The target was an RNA 2',3'-cyclic phosphodiesterase from a candidate division WOR-3 bacterium: MAEIRSFIALEIPEEIKAEIYRYIENFKKDNLPVKWVEKENLHITLIFLGERDLTFLAKVKEILRNIAKDFKSFPINLKDFGFFPNAKKPRVFWIGIEKNKNLIIQIEEKLKEKLKAIGFKPEEREFFPHLTIGRFRESLNCEKYLSLKYQSKEFLIDKLTLFKSTLTGKGPLYEVIVSYDLSLK

The starting design was a 69-residue minibinder: MEEELKKLSKEELKELLEKYLKEYAKGKSDKTSREIIREIMEIFMENDETEAYRQAMEYLGGDEIDQFF

Here is the predicted structure of the unmutated complex.
Amino acid sequence: MAEIRSFIALEIPEEIKAEIYRYIENFKKDNLPVKWVEKENLHITLIFLGERDLTFLAKVKEILRNIAKDFKSFPINLKDFGFFPNAKKPRVFWIGIEKNKNLIIQIEEKLKEKLKAIGFKPEEREFFPHLTIGRFRESLNCEKYLSLKYQSKEFLIDKLTLFKSTLTGKGPLYEVIVSYDLSLK
Amino acid sequence: MEEELKKLSKEELKELLEKYLKEYAKGKSDKTSREIIREIMEIFMENDETEAYRQAMEYLGGDEIDQFF
């Protein structure tokens, strides 16, 4: 009854989301079998928590608050398109991260470490920071999109956010549970 | 574990996948369960079949499935 589906993520500025969505609108003209991520839902996921009770989430909030103090806010930029697992038979269409990708990885590693201490069982595969723009209902060869260039301007990562996720008929609905500012240093 | 999974029929794989996806969605999966989910999805992808991916999408929505690729 009192379980909430949630994940930890980095938020993207509205100007950047609008820029990305213009590319998405152009991709829609290609009639790909893709469920496109809604503009308001564009984000960089760090950790999926699944459905957790409120006691567990209270511990997650405390971990987030403390970790946010340990990292200085930092700029990133987005660069180029990619696909998981590959462009020949894709399932996930994403945009990469160029500047300071290492810092995002360090934050995720610290989060995993602290979450393990409260019983979270993290994914063991290597974390690969990315921004998902769409998910394929069926695969088709998308190699032609690998030559398409994109580079965003720099923008600041200045907070860690815990999102509630609700699955609806129109796709996921994300609501902020809590957000903690990174250090200004 | 992949070798044992490849001995199963498509229907058996889909049933096993359903079991573990339900556990995952409730936050109760362990490392072995997640690896089984991933291995079943890989078996279907190797055969150019999307049933497992579509099945997973019903439980994970869009946001959680990325970690399995």

The site spanned strands and loops bearing many charged target residues, including Arg5, Lys89, Arg91, Glu123, Glu124, Arg125 and Arg135. The binder met it mainly through helices 3, 4 and 5. All structures and binding effects described here came from computation rather than experiment.

## Step 1: Positions 26, 30 and 45

The binder changes were Lys26 to Tyr, Asp30 to Tyr and Met45 to Gln. Lys26 and Asp30 had grazed target Glu51 and Lys121, respectively, while Met45 rested on target Pro85 and Arg91. The variant came out behind the start in the prediction. It had no reliable placement, and no single change could be blamed.

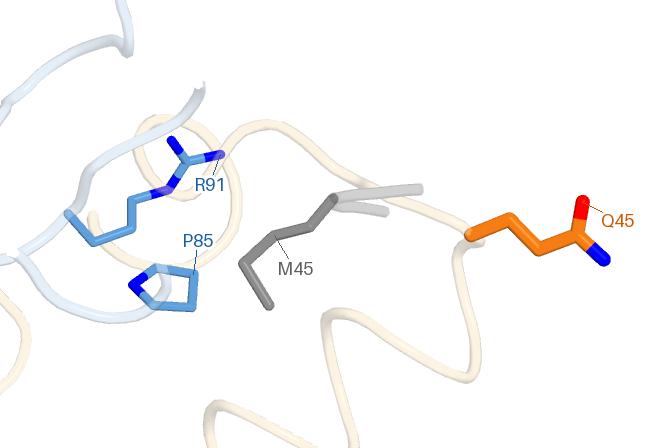
Met45 to Gln, overlaid on the earlier pose, with the old side chain gray, the new one orange, and target Pro85 and Arg91 blue. Each close-up shows one of several predicted models, with close polar atoms joined by dashes; only those that persist from model to model count as bonds in the text.

## Step 2: Position 66

Asp66 to Leu replaced a helix 5 residue that touched target Val92, hydrogen-bonded to Thr132 and formed a salt bridge with Arg135. This was predicted to impair binding. The pose became uncertain, plausibly because leucine could supply neither polar interaction.

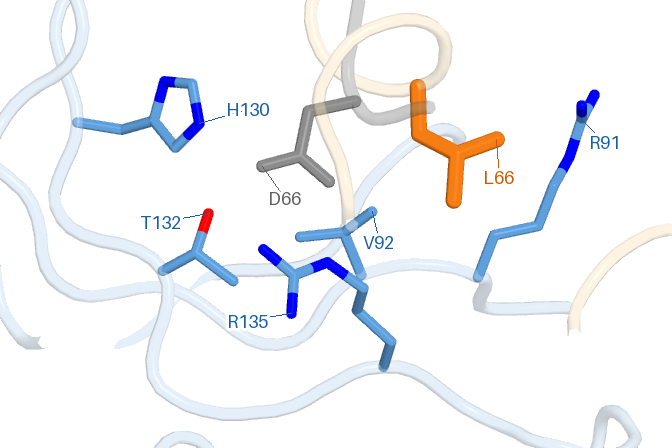
Asp66 to Leu near target Val92, Thr132 and Arg135.

## Step 3: Position 26

Lys26 to Gln altered a helix 2 residue that brushed target Glu51. Predicted binding was about the same. Glutamine only skimmed target Glu3 and Glu51, suggesting that neither side chain contributed much.

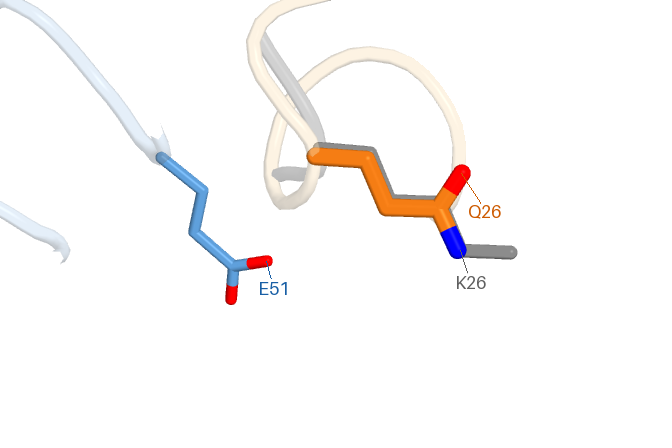
Lys26 to Gln beside target Glu51.

## Step 4: Positions 53 and 66

Tyr53 to Arg accompanied Asp66 to Tyr. Tyr53, in helix 4, had lain against target Arg91 and Phe136 and bonded to their backbones, while Asp66 held target Thr132 and Arg135. The pair was computed to be strongly unfavorable. No dependable pose emerged; adding a positive charge and removing a negative one probably suited this arginine-rich surface poorly.

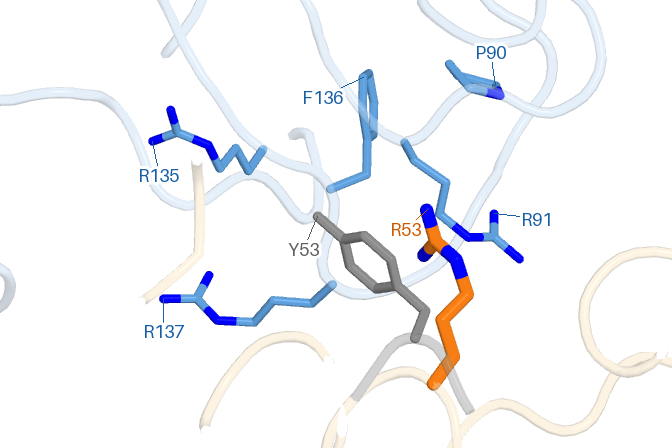
Tyr53 to Arg, overlaid on the earlier pose, near target Arg91, Phe136 and Arg137.

## Step 5: Positions 60 and 66

Leu60 to Gln was paired with Asp66 to Glu. Leu60 had bonded through its backbone to target Arg5, and Asp66 had paired with target Arg135. By the model, the variant was less likely to bind. Its placement was unresolved. The longer acid may have fitted badly, although position 60 could also have been responsible.

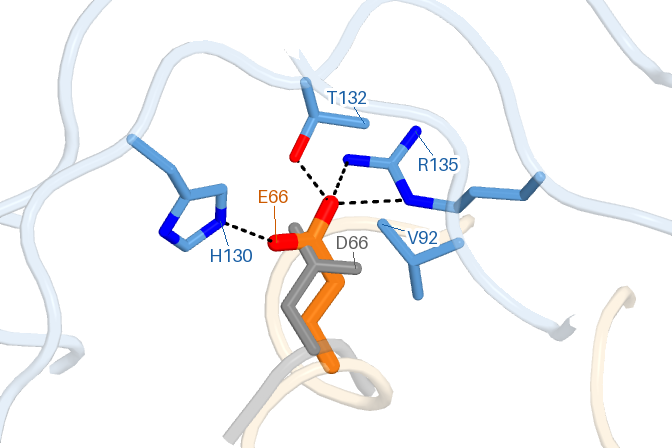
Asp66 to Glu near target His130, Thr132 and Arg135.

## Step 6: Positions 38 and 48

Arg38 to Gln and Asp48 to Tyr replaced the salt-bridge partners of target Glu123 and Lys89, respectively. Arg38 had also leaned on the like-charged target Arg125. The result was inferior by the score and lacked a trustworthy pose, perhaps reflecting lost charge pairing.

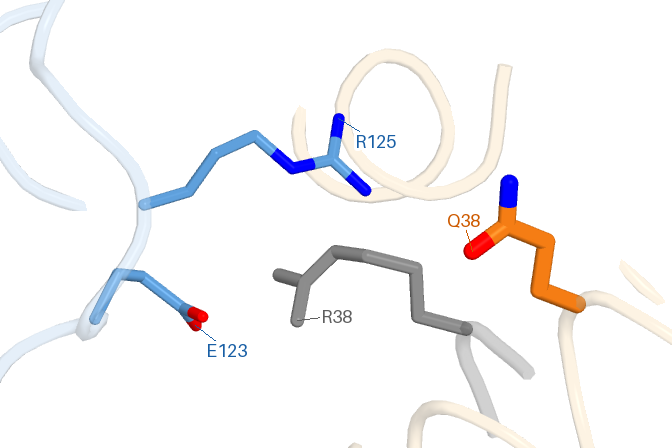
Arg38 to Gln beside target Glu123 and Arg125.

## Step 7: Positions 25, 53 and 63

This step combined Ala25 to His, Tyr53 to Ala and Asp63 to Pro. Tyr53 had engaged target Arg91 and Phe136, whereas Ala25 only grazed target Glu51, and Asp63 target Phe7, Arg135 and Tyr174. The combination was computed to be unfavorable, with no clear pose. Losing the aromatic ring or placing proline in helix 5 could have contributed.

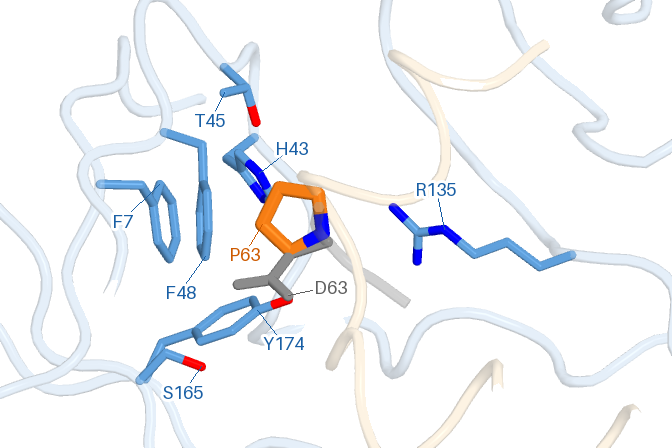
Asp63 to Pro near target Phe7, Arg135 and Tyr174.

## Step 8: Positions 31 and 51

Lys31 to Gln and Glu51 to Asp were made on the still unaltered starting binder. Lys31 had formed a salt bridge with target Glu124; binder Glu51 had no lasting contact. The variant came out far ahead in the prediction and became the best design so far.

Gln31 stayed against target Glu124 and hydrogen-bonded to its backbone and to Glu123. Binder Glu35 gained a salt bridge with target Arg125, despite nearing Glu123, and the binder's Tyr59 backbone bonded to target Arg5. The contacts pointed to glutamine's amide as the likelier cause, but neither change was tested alone.

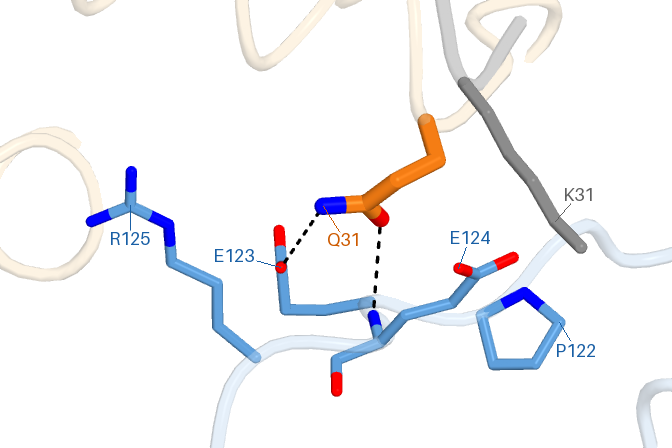
Lys31 to Gln beside target Glu123, Glu124 and Arg125.

## Step 9: Position 63

Asp63 to Asn neutralized a residue that now paired with target Arg5, bonded to Ser165 and touched Phe48 and Tyr174. The change was predicted to impair binding and was dropped. Asn63 bonded instead to target His43 and Thr45, which apparently did not repay the lost contacts in this background.

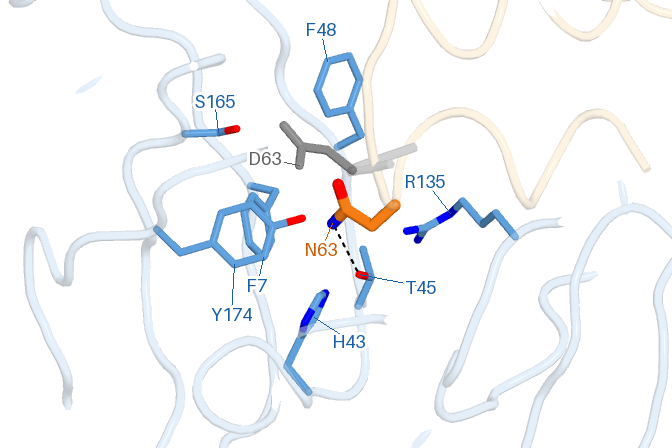
Asp63 to Asn among target His43, Thr45, Ser165 and Tyr174.

## Step 10: Position 35

Glu35 to Met removed the helix 3 acid paired with target Arg125 and close to Glu123. The variant was far inferior by the score. Methionine found no stable contact, and binder Gln31 lost its bond to target Glu123. The salt bridge had probably outweighed any repulsion between the acids.

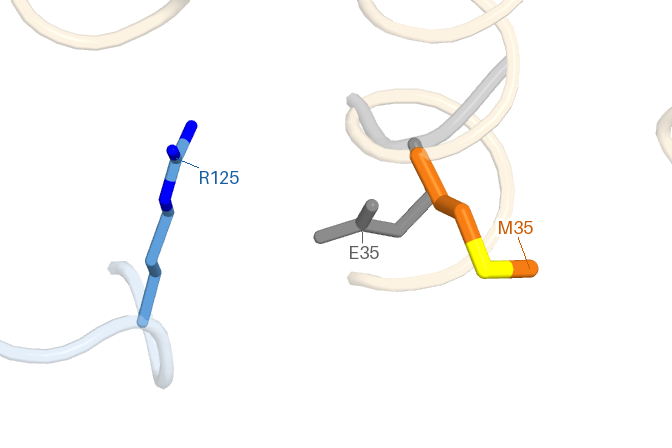
Glu35 to Met near target Arg125.

## Step 11: Positions 34 and 35

Arg34 to Pro came with Glu35 to Lys. Arg34 had paired with target Glu123 and bonded to the Lys121 and Pro122 backbones; Glu35 had paired with target Arg125. By the model, this design was much less likely to bind. Pro34 merely rested on target Glu123, Lys35 made no persistent contact, and binder Gln31 lost its hydrogen bonds. Helix distortion and charge reversal were both plausible causes.

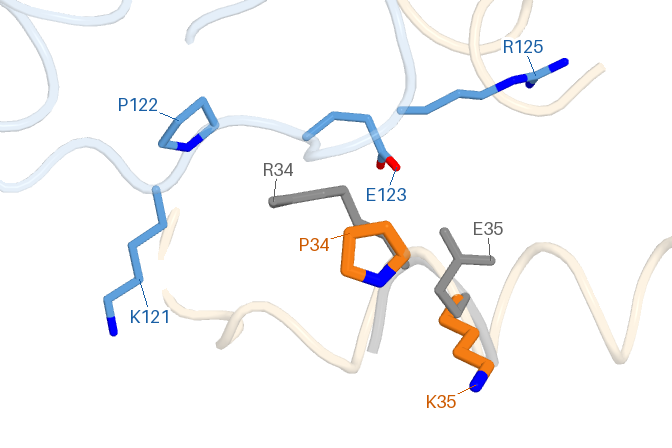
Arg34 to Pro and Glu35 to Lys near target Lys121, Pro122, Glu123 and Arg125.

## Step 12: Position 30

Asp30 to Trp enlarged a loop residue that had scarcely reached target Lys121. It came out far behind in the prediction. Tryptophan settled against target Leu49, Gly50 and Phe120, but hydrogen bonds from binder Gly27 to target Arg52, and from binder Gln31 to target Glu123 and Glu124, disappeared. Accommodating the ring seemingly displaced more useful contacts.

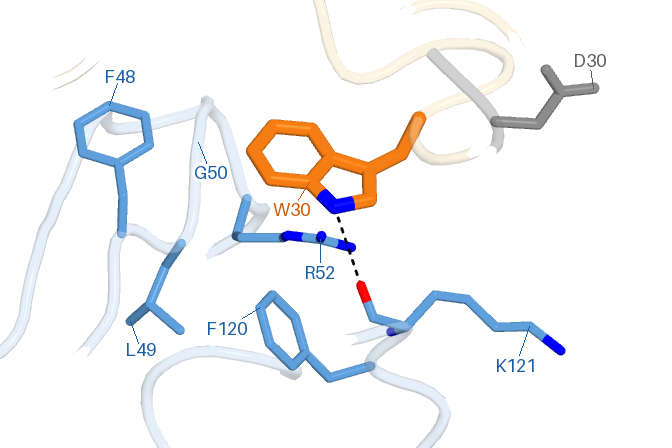
Asp30 to Trp, with the old binder overlaid on the new pose, near target Leu49, Gly50 and Phe120.

## Step 13: Position 45

Met45 to Asn shortened a helix 3 side chain lying against target Arg91. The change was predicted to improve binding and was carried forward. Asn45 kept that contact and bonded to the backbone of target Lys89, while the binder's Glu46 backbone also engaged that lysine. A small polar group probably suited this spot by adding hydrogen bonding without giving up packing.

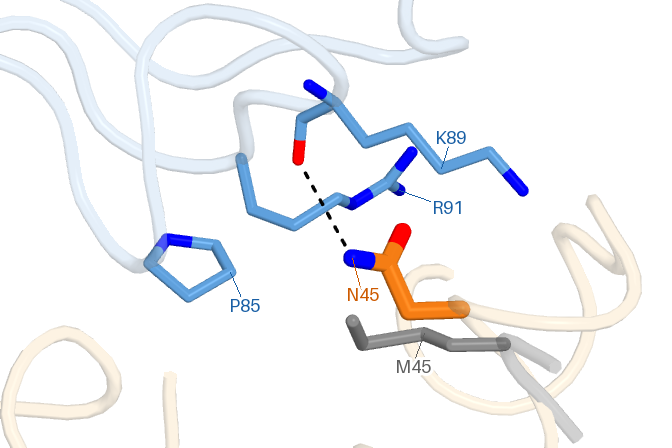
Met45 to Asn beside target Pro85, Lys89 and Arg91.

## Step 14: Positions 48 and 53

Asp48 to Gly was combined with Tyr53 to Phe. Asp48 had paired with target Lys89, and Tyr53 had touched target Arg91 and Arg135 through Arg137. The prediction hardly moved, and neither change was kept. Gly48 lost contact, while Phe53 retained only target Arg91. New salt bridges, including binder Glu64 with target Arg5, may have compensated.

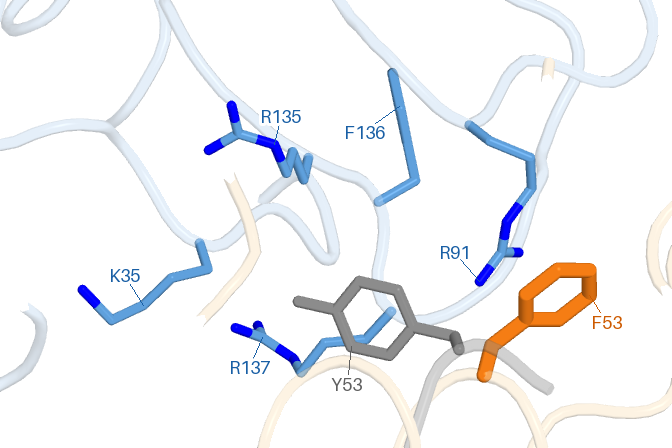
Tyr53 to Phe near target Arg91, Arg135, Phe136 and Arg137.

## Step 15: Position 25

Ala25 to Val altered a residue whose backbone bonded to that of target Glu51. The variant was about level with the best design so far by the score and was set aside. Valine added packing against that glutamate and preserved the bond, which probably depended little on the side chain.

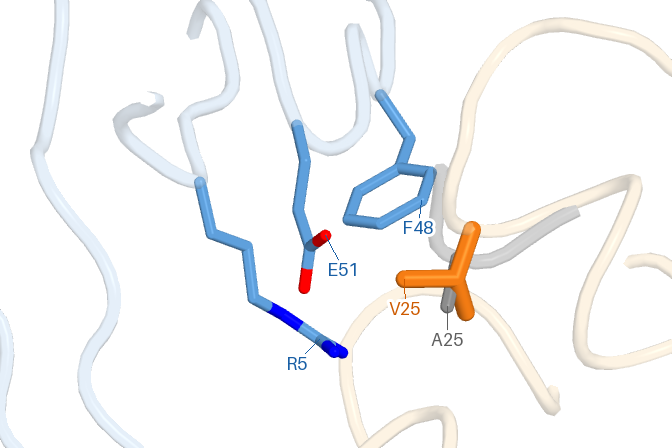
Ala25 to Val near target Arg5, Phe48 and Glu51.

## Step 16: Position 50

Thr50 to Asn replaced a helix 4 residue resting on target Glu138. The change was computed to be roughly neutral and was not retained. Asn50 kept that contact and bonded to target Arg91; the contacts did not explain why this brought no gain.

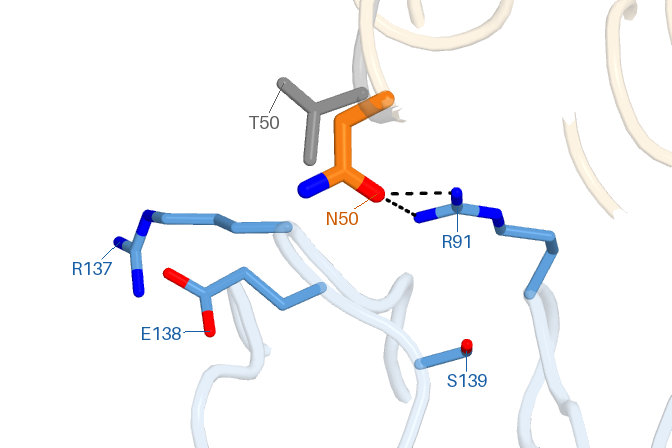
Thr50 to Asn near target Arg91 and Glu138.

## Step 17: Positions 45, 54 and 63

The changes were Asn45 to Glu, Arg54 to Glu and Asp63 to Asn. Asn45 had engaged target Lys89 and Arg91, Arg54 had no regular partner, and Asp63 had contacted target Arg5, Phe48, Ser165 and Tyr174. The combination was superior by the score and was kept.

Glu45 formed a salt bridge with target Arg91 and bonded through its backbone to Lys89. Asn63 again bonded to target His43 and Thr45, while binder Glu64 took over the pairing with target Arg5. Since Asn63 alone had been unfavorable, the new acids may have supplied the gain against this basic surface, though their effects were not separated.

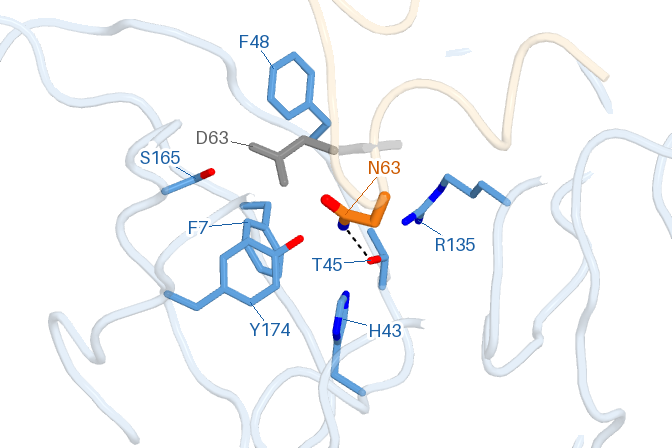
Asp63 to Asn near target His43, Thr45 and Phe48.

## The final design and the target's preferences

The best design overall, far ahead of the start in the prediction and with a confidently modelled interface, carried Lys31 to Gln, Met45 to Glu, Glu51 to Asp, Arg54 to Glu and Asp63 to Asn: MEEELKKLSKEELKELLEKYLKEYAKGKSDQTSREIIREIMEIFEENDETDAYEQAMEYLGGNEIDQFF

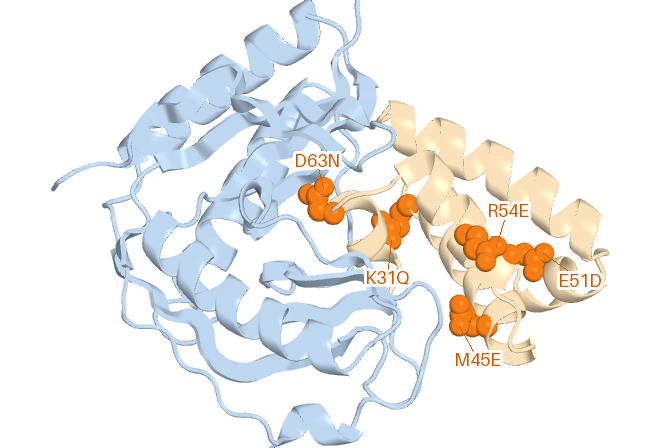
The final complex, with the target pale blue, the binder pale orange and side chains differing from the start as orange spheres.

The predictions favored a largely polar, charge-matched binder. In helix 3, this meant an amide at 31, arginines at 34 and 38 and an acid at 35, facing target Lys121 through Arg125. Binder position 45 suited asparagine or, in combination, glutamate beside target Lys89 and Arg91. An aromatic ring at 53 appeared useful, and aspartate at 66 was preferred against target Thr132 and Arg135. The choice at 63 depended on accompanying changes.

The predictions argued against hydrophobic replacements for the acids at 35 and 66 and against a bulky ring at 30. Prolines in the contacting helices also looked best avoided, although they were tried only alongside other changes.